# Fitting a minibinder to an ASCH domain

How does a small helical protein grip a surface that mixes long, charged side chains with aromatic rings and polar loops? Burying a polar group costs it its water, and a greasy side chain helps only where there is room for it. This is the problem posed by our site, on an ASCH domain-containing protein from Bacilli.

Target sequence: MTISLLISIYPRHWAVIKNRKKNFEFRPWNISSEKTIDLWVYETSPTKALKYKLIVAPAIIELSKTQHYFMSDELFYQYIDEGKYAYEIIGLEYLETPIELKELKKMGVTAPQNFAYLNKYNELQEKLKKAETKKLF

Starting binder, 91 residues: MTPEEKARARRQLQARLQELSDASSWAPGVYSDDPEDAEDFEQFNREYLEDILEDYPGLDPGVLEAFRRRYTELAARIVADIRARYAAKQQ

Folding the sequences together gives this model.
């Protein structure tokens, strides 16, 4: 069963993620999972909408010896030393119709400060199951 | 609002302050892989505060104003801390 979260990301990170120049999403929380995790992203002002989904691998705190990433190993371990967990971004899908904050609030959803489990929001979860997405990678 | 509803609302607001405080324990690294994230964090929290306050239109105006003040002060302290950390890194 895939764990799905709602998180917030600032608009300026969209381009680096889309162009695959951001390999990891770093967060201070460790969600236990043996499978990929879906991160549904509320993009903050000025967008103010749930816009896309990141598919991420389970968290790591140690790089494999031979992997090649855009970010340096030094920067990676700097974040780990700060107490973060690294979720490798392995997929990106975006909603054909972003869900604006006004609509989210009508479903009882608030933009998360850290994260929220998607199953907390039954109406949103059902809407996302039916939503059309486009895969970028 | 009933006294019970008011008590619940106040506990919910205190939980929002705790949520922000918890983020400040981790947030400089979570929201700050870029020095400009301090401005984005400030903007996000300004908007988030207004969204929170819209959920409690029946709560006493003085309680709401006290919450707004505390939330704003905490968010500003976090922003200042983030900026100081990145200034120290940018010698």
């Amino acid at each position: 069963m895939t764990i799905s979260l709602l998180i917030s990301i600032y608009p300026r990170h969209w381009a680096v993620i889309k162009n695959r120049k951001k390999n990891f999403e770093f967060r201070p929380w460790n969600i236990s999972s043996e499978k990929t995790i879906d991160l549904w992203v509320y993009e903050t002002s000025p967008t103010k909408a749930l816009k896309y989904k990141l598919i991420v691998a389970p968290a790591i705190i140690e790089l494999s010896k031979t992997q090649h990433y855009f970010m340096s190993d030094e920067l990676f371990y700097q974040y780990i030393d700060e107490g973060k967990y690294a979720y490798e971004i392995i997929g990106l899908e975006y909603l054909e119709t972003p869900i604006e904050l006004k609509e989210l609030k009508k479903m009882g959803v608030t933009a998360p400060q850290n994260f929220a489990y998607l199953n907390k929001y039954n109406e949103l979860q059902e809407k996302l199951k039916k939503a059309e997405t486009k895969k970028l990678f | 609002m009933t006294p019970e509803e008011k008590a619940r609302a106040r506990r919910q607001l205190q939980a929002r302050l705790q949520e922000l405080s918890d983020a400040s324990s981790w947030a400089p690294g979570v929201y700050s892989d870029d020095p400009e994230d301090a401005e984005d964090f400030e903007q996000f929290n300004r908007e988030y505060l207004e969204d929170i306050l819209e959920d409690y239109p029946g709560l006493d105006p003085g309680v709401l104003e006290a919450f707004r003040r505390r939330y704003t002060e905490l968010a500003a302290r976090i922003v200042a801390d983030i900026r100081a950390r990145y200034a120290a890194k940018q010698q």

All structures and binding effects here are computed, and would need experiments to confirm them. Each round is compared with the baseline, the best design so far. Substitutions are always in the binder, and residues of the target are labelled as such.

## Round 1: A23E/V30N/D51R

Q: What happens with A23E/V30N in helix 1 and D51R in helix 2?

A: Predicted affinity decreases, and the variant cannot be placed reliably. In the baseline, A23 grazes target N114, V30 rests against target P28 and K84, and D51 forms a salt bridge with target K105. Losing a nonpolar contact or facing lysine with arginine could each hurt, but their effects cannot be separated.

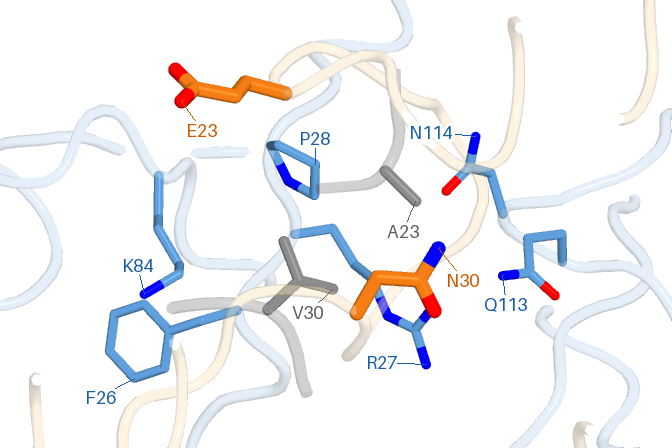
V30N and A23E overlaid on the earlier pose near target P28, K84 and N114, with old side chains gray, new ones orange and target residues blue. Throughout, dashed lines are the polar contacts of just the one model drawn; the text follows the consensus of the predictions, so the two can differ.

## Round 2: E19F/F44V/D51N

Q: How does E19F in helix 1 fare together with F44V/D51N in helix 2?

A: It underperforms in silico, leaving the binding geometry uncertain. E19 lies against target Q113, and F44 covers target T44, A111 and Q113. Valine offers less surface than that ring, while asparagine removes the charge facing target K105. Any of the three may be responsible.

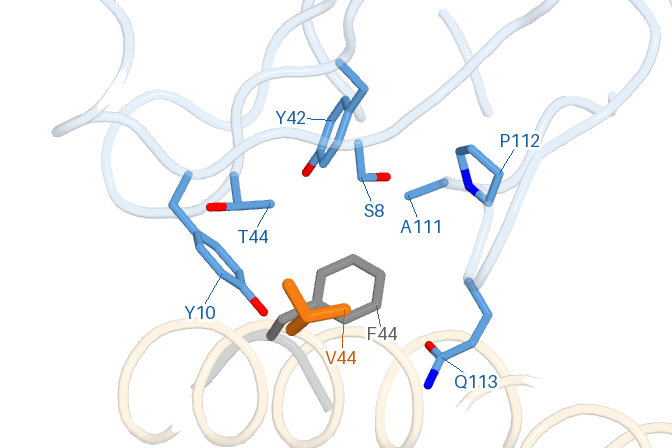
F44V overlaid on the earlier pose near target T44, A111 and Q113.

## Round 3: N45S/E47L

Q: What do N45S/E47L do in helix 2?

A: The pair is predicted to be damaging, with no dependable pose. N45 hydrogen-bonds to target Q113, while E47 hydrogen-bonds to target S45 and pairs with target K48. Serine may fall short of its partner, and leucine's side chain can make neither polar interaction.

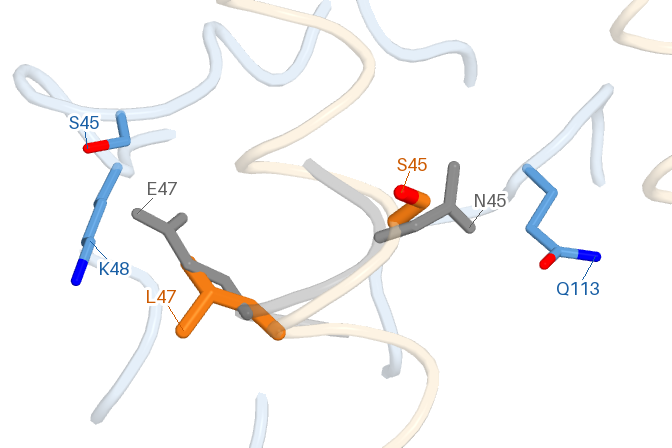
E47L and N45S with target S45, K48 and Q113.

## Round 4: E47D

Q: What if E47D shortens this acid by one carbon?

A: Predicted affinity is essentially unchanged, so the baseline stays. D47 keeps the hydrogen bond to target S45 but loses the packing and salt bridge with target K48, while binder Y48 gains contact with target A111. The salt bridge appears dispensable.

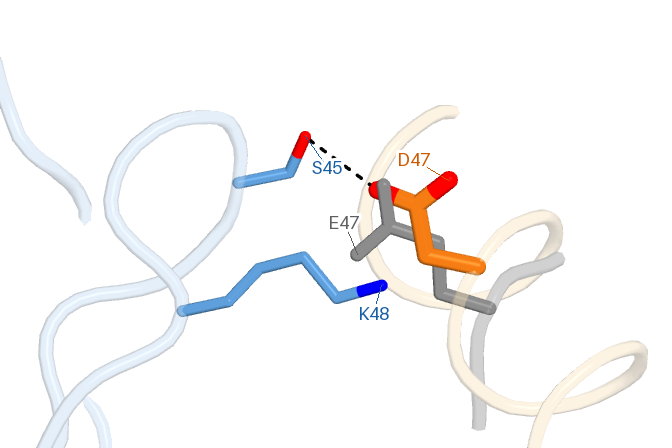
E47D with target S45 and K48.

## Round 5: E47M

Q: And methionine at the same position, E47M?

A: This variant is inferior by the score, and its placement is uncertain. Methionine has roughly glutamate's reach but is a poor hydrogen-bond partner for target S45. Given the aspartate result, a nonpolar chain in polar surroundings is a likelier cause than the missing salt bridge.

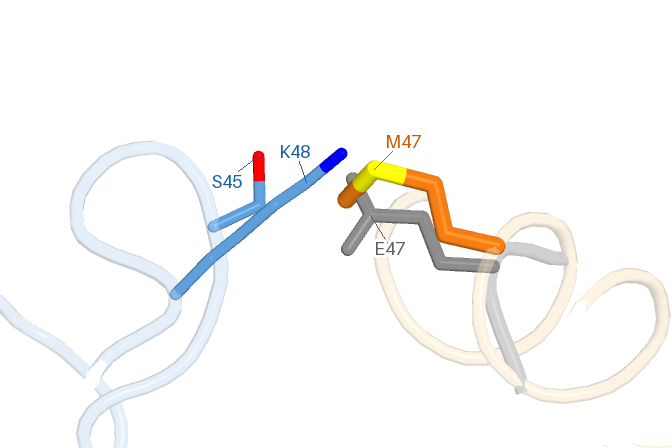
E47M overlaid on the earlier pose beside target S45 and K48.

## Round 6: E19F

Q: What does E19F do by itself in helix 1?

A: Predicted affinity falls, and no trustworthy complex emerges. A rigid ring may fit poorly where the flexible glutamate meets the polar target Q113. This substitution could have sufficed for round 2's decline, though that does not clear its companions.

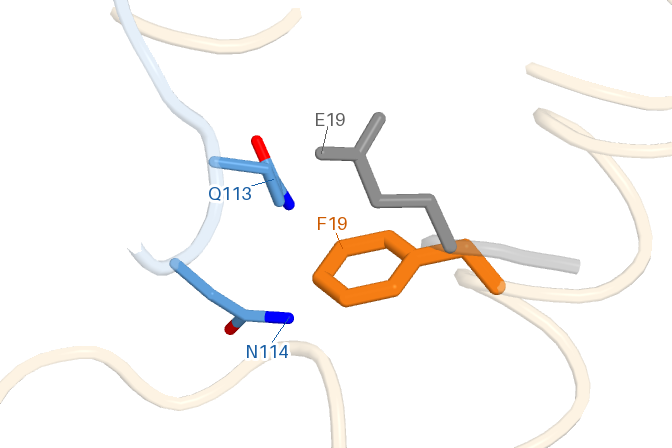
E19F overlaid on the earlier pose near target Q113 and N114.

## Round 7: D34G/D37E/E54S

Q: What follows from D34G in the loop, with D37E/E54S in helix 2?

A: The set is predicted to be tolerated, without displacing the baseline. G34 gives up a salt bridge to target R12, but E37 preserves its own. S54 trades a salt bridge with target K105 for a hydrogen bond, and binder D33 gains one with target K84. The acids around target R12 may be partly redundant.

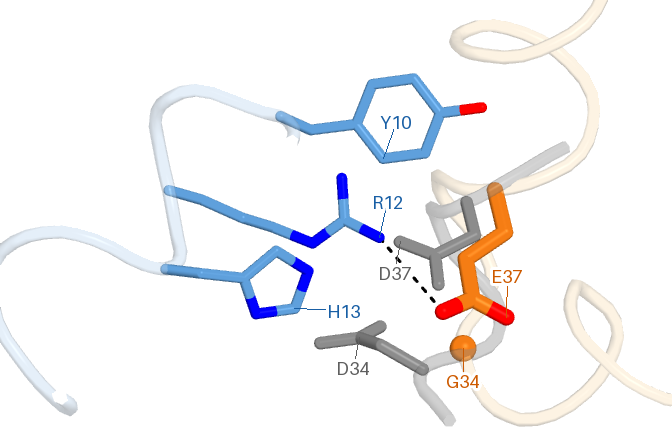
D37E and D34G with target Y10, R12 and H13.

## Round 8: F41L/E47Y

Q: How does helix 2 respond to F41L/E47Y?

A: The design underperforms in silico and has no convincing pose. F41 only brushes target Y10 and Q113, whereas tyrosine replaces the acid engaging target S45 and K48. A bulky, largely nonpolar residue at 47 fits the earlier declines, but F41L may contribute too.

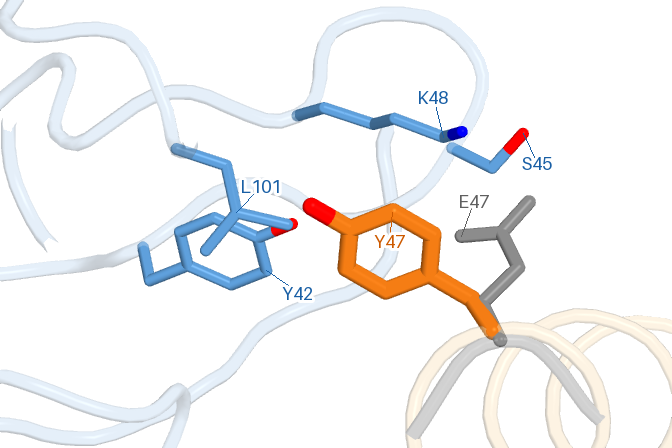
E47Y overlaid on the earlier pose near target Y42, S45 and K48.

## Round 9: D33G/D51Y

Q: What about D33G in the loop and D51Y in helix 2?

A: They come out about level by the score and are not kept. G33 retains little of the contact with target Y79. Y51 exchanges the salt bridge to target K105 for packing against target L101 and K105, plus a hydrogen bond to the backbone of target V109. Position 51 apparently need not be acidic, although gains and losses may cancel here.

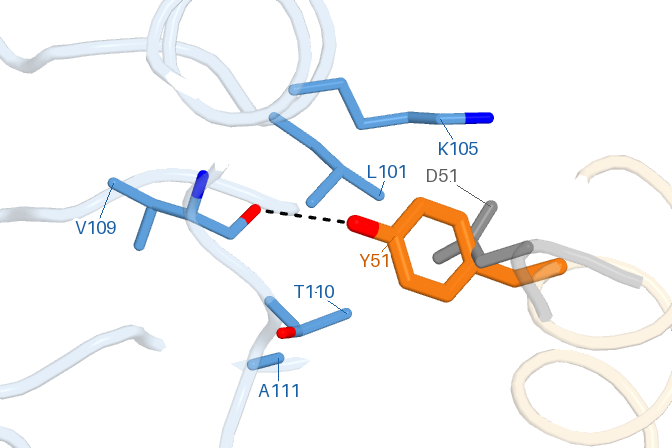
D51Y with target L101, K105 and V109.

## Round 10: N45Q

Q: What if N45Q lengthens this helix 2 amide by one carbon?

A: Predicted affinity increases greatly, and this becomes the baseline. Q45 hydrogen-bonds to target Q113, just as asparagine did, but the surroundings rearrange. Binder W26 now lies against target Q113 while binder F44 and Y48 leave it. Binder D33 gains a salt bridge to target K84, and E47 stops packing against target K48.

The longer amide may let the same hydrogen bond form with the helices better seated. That is an inference, but the gain does belong to this single substitution.

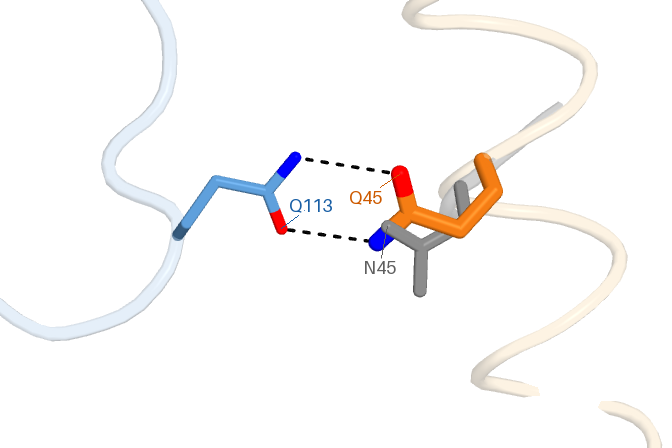
N45Q with target Q113.

## Round 11: R16W/V30A/D40E

Q: What comes of R16W/V30A in helix 1 with D40E in helix 2?

A: They are predicted to be severely damaging, and the pose is unreliable. In the baseline, R16 skims target T110, V30 meets target P28, and D40 lies against target Y10 while pairing with target R12. Added bulk, lost packing and a displaced carboxylate are all possible causes.

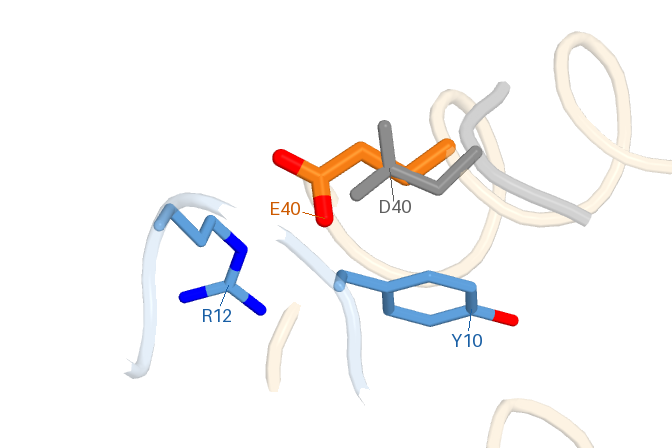
D40E with target Y10 and R12.

## Round 12: G29V

Q: What happens when G29V adds a side chain in helix 1?

A: The variant is far inferior by the score. G29 makes a backbone hydrogen bond to target K84, whereas V29 contacts target Y10 in a shifted pose. Binder W26, V30 and Y31 lose their packing on target Q113, P28 and Y10, respectively. New contacts along helix 2 apparently do not compensate.

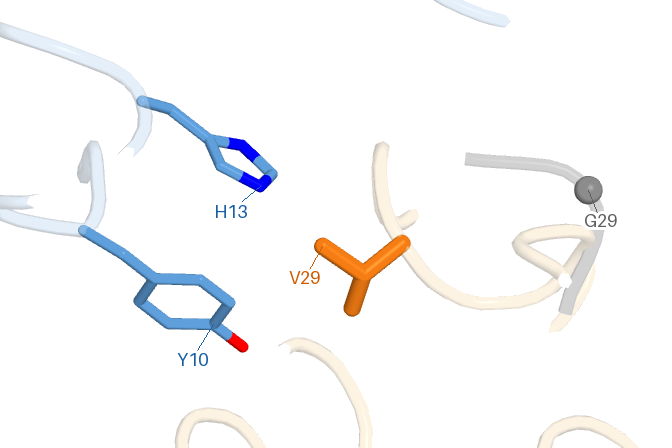
G29V near target Y10 and H13, with the old binder overlaid on the new pose.

## Round 13: G29T/E47S/A87E

Q: How do G29T, E47S and A87E, one in each helix, fare together?

A: They outperform the baseline in silico, and all three are carried forward. T29 keeps the backbone hydrogen bond to target K84 and adds packing against target E82 and K84. Threonine is shaped like valine, but its hydroxyl may better suit these charged neighbours.

S47 only grazes target S45 and K48, and E87 has no lasting target contact. Elsewhere, binder R16 meets target T110, E19 hydrogen-bonds to the backbone of target Q113, and F44 trades target A111 for Y10. No one substitution can claim the gain.

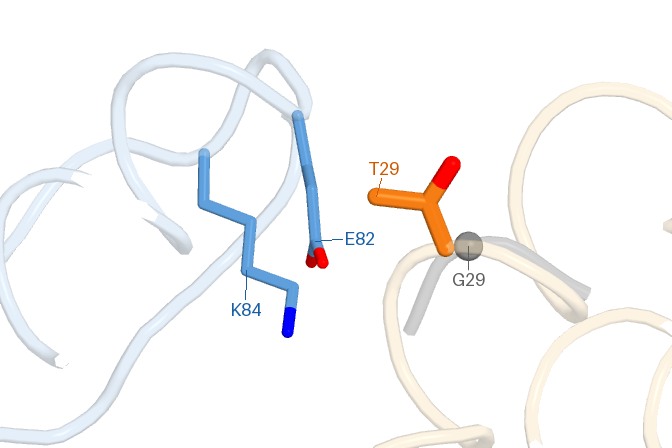
G29T with target E82 and K84.

## Round 14: L20S/E36R/F41M

Q: What is the effect of L20S in helix 1 with E36R/F41M in helix 2?

A: Predicted affinity drops sharply. The pose shifts, and although S20 gains a hydrogen bond to target Q113, binder E19 loses its contacts there. M41, like phenylalanine, scarcely reaches target Y10. R36 replaces an acid with a positive charge beside target R12, making repulsion a plausible but unisolated cause.

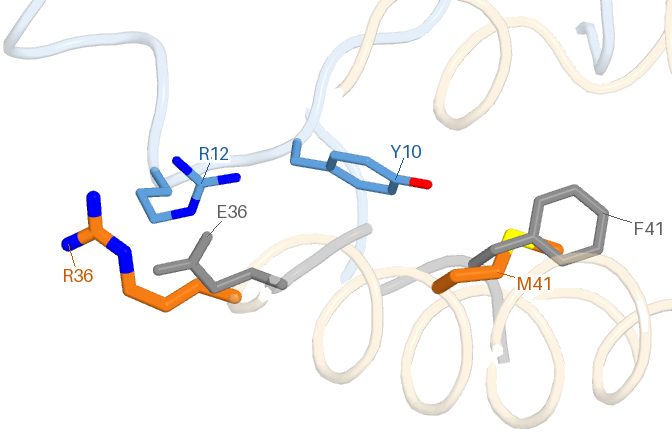
E36R and F41M with target Y10 and R12.

## Round 15: F44W/Q45E

Q: What about the helix 2 neighbours F44W/Q45E?

A: They underperform heavily in silico, with no credible placement. Tryptophan may crowd the space F44 occupies against target Y10 and T44. Glutamate keeps glutamine's length, but adds a charge and loses the ability to donate a side-chain hydrogen bond to target Q113. Either could matter.

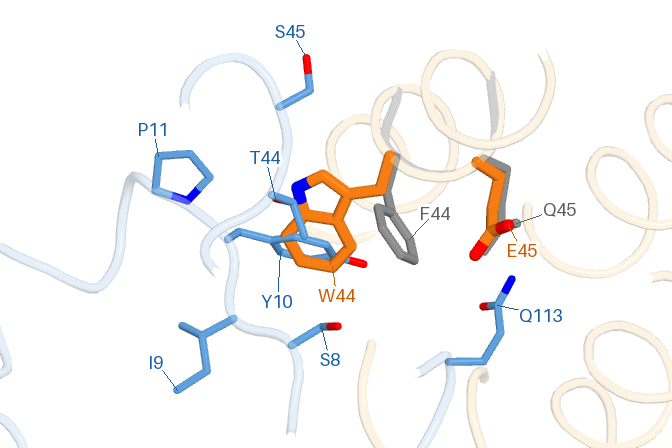
F44W and Q45E overlaid on the earlier pose near target Y10, T44 and Q113.

## Round 16: Y48H/E65A

Q: What do Y48H in helix 2 and E65A in helix 3 bring?

A: The pair is predicted to be advantageous and joins the baseline. H48 still rests against target A111 but loses tyrosine's hydrogen bond to that backbone. Binder F44 regains target A111, while R16 and E19 lose their contacts with target T110 and Q113. Position 65 has no persistent target contact in either form. These contacts do not clearly explain the gain.

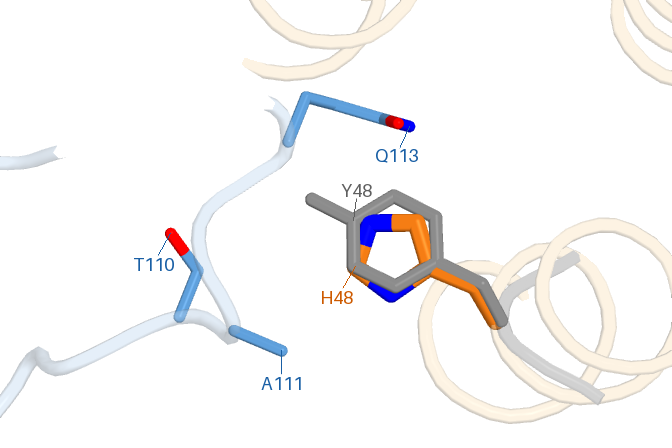
Y48H with target T110, A111 and Q113.

## Round 17: T29V

Q: What if T29V swaps this helix 1 hydroxyl for a methyl group?

A: Predicted affinity decreases steeply, and the pose becomes doubtful. Since valine is nearly threonine's size, bulk alone is an unlikely cause. Together with round 12, this suggests that a wholly nonpolar branch is unwelcome beside target E82 and K84, where glycine and threonine both fit.

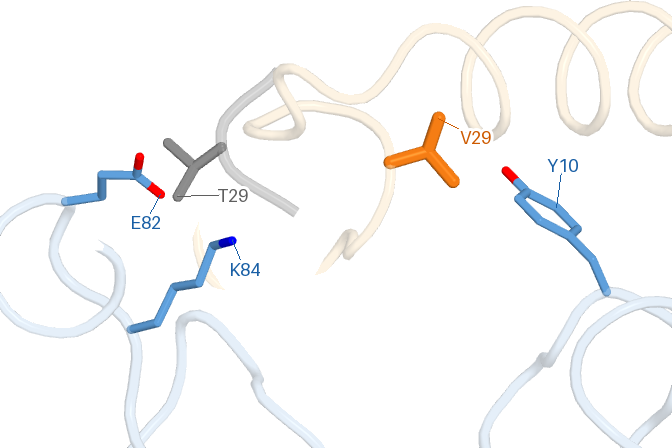
T29V overlaid on the earlier pose near target Y10, E82 and K84.

## Round 18: D33Y/Y71T

Q: How does the design respond to D33Y in the loop and Y71T in helix 3?

A: It is much inferior by the score and cannot be positioned with confidence. D33 lies against target Y79 and pairs with target K84, despite the nearby negative charge of target E82. Y71 hydrogen-bonds to target Q113. Tyrosine removes the charge at 33 and threonine shortens the reach at 71, so either may be costly.

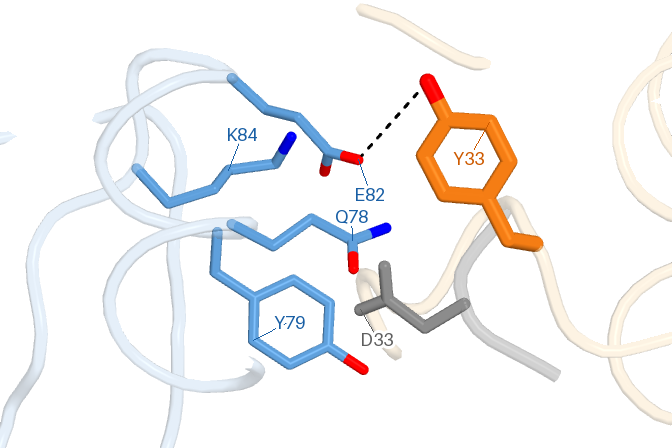
D33Y with target Y79, E82 and K84.

## Round 19: D37N/F41A

Q: What results from D37N/F41A in helix 2?

A: The combination is predicted to be highly damaging. N37 hydrogen-bonds to the backbone of target H13 in place of the salt bridge to target R12, and A41 now packs against target Y10. Binder T29 switches its backbone hydrogen bond from target K84 to Y79, while W26 leaves target Q113 and V30 leaves target P28. The lost charge, the lost ring or both may unsettle the fit.

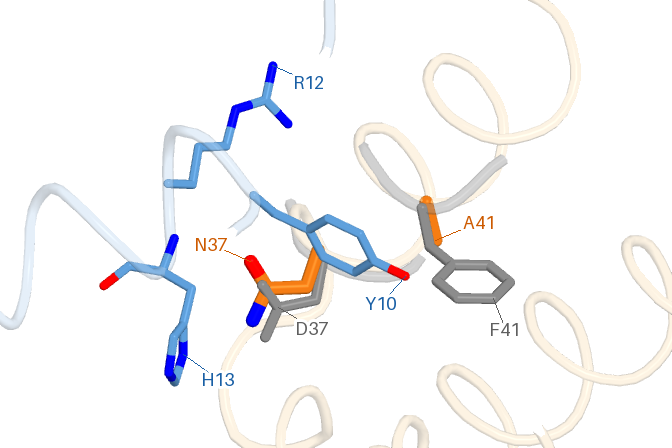
D37N and F41A near target Y10, R12 and H13, with the old binder overlaid on the new pose.

## The resulting design

The best design comes from round 16 and carries G29T/N45Q/E47S/Y48H/E65A/A87E. It is far superior to the start by the score, and its interface is modelled with confidence.

Final binder: MTPEEKARARRQLQARLQELSDASSWAPTVYSDDPEDAEDFEQFQRSHLEDILEDYPGLDPGVLAAFRRRYTELAARIVADIRARYEAKQQ

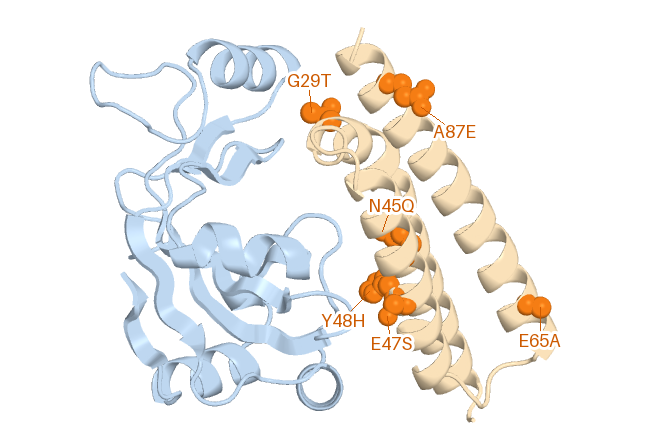
The whole final complex, with the target pale blue, the binder pale orange and side chains that differ from the start as orange spheres.

## What this target wants

The predictions favor glutamine at binder position 45, hydrogen-bonded to target Q113, with binder W26 and Y71 engaging the same residue. They also favor threonine at 29 beside target E82 and K84. These two choices have the most direct support from single substitutions.

The modelled packing comes from binder W26 and V30 on target P28, Y31 and F44 on target Y10, and F44 and H48 on target A111. Around it, acids meet the target's bases: binder D34, D37 and D40 at target R12, D33 at target K84, D51 at target K48, and E54 and D55 at target K105. Some of these pairs appear replaceable, and position 47 accepts a small polar residue.

The predictions argue against valine at 29, phenylalanine at 19 and methionine at 47. With less certainty, because other substitutions came along, they also discourage leucine or tyrosine at 47, resizing F44, shortening or charging Q45, neutralizing D37, and placing a positive charge beside target R12.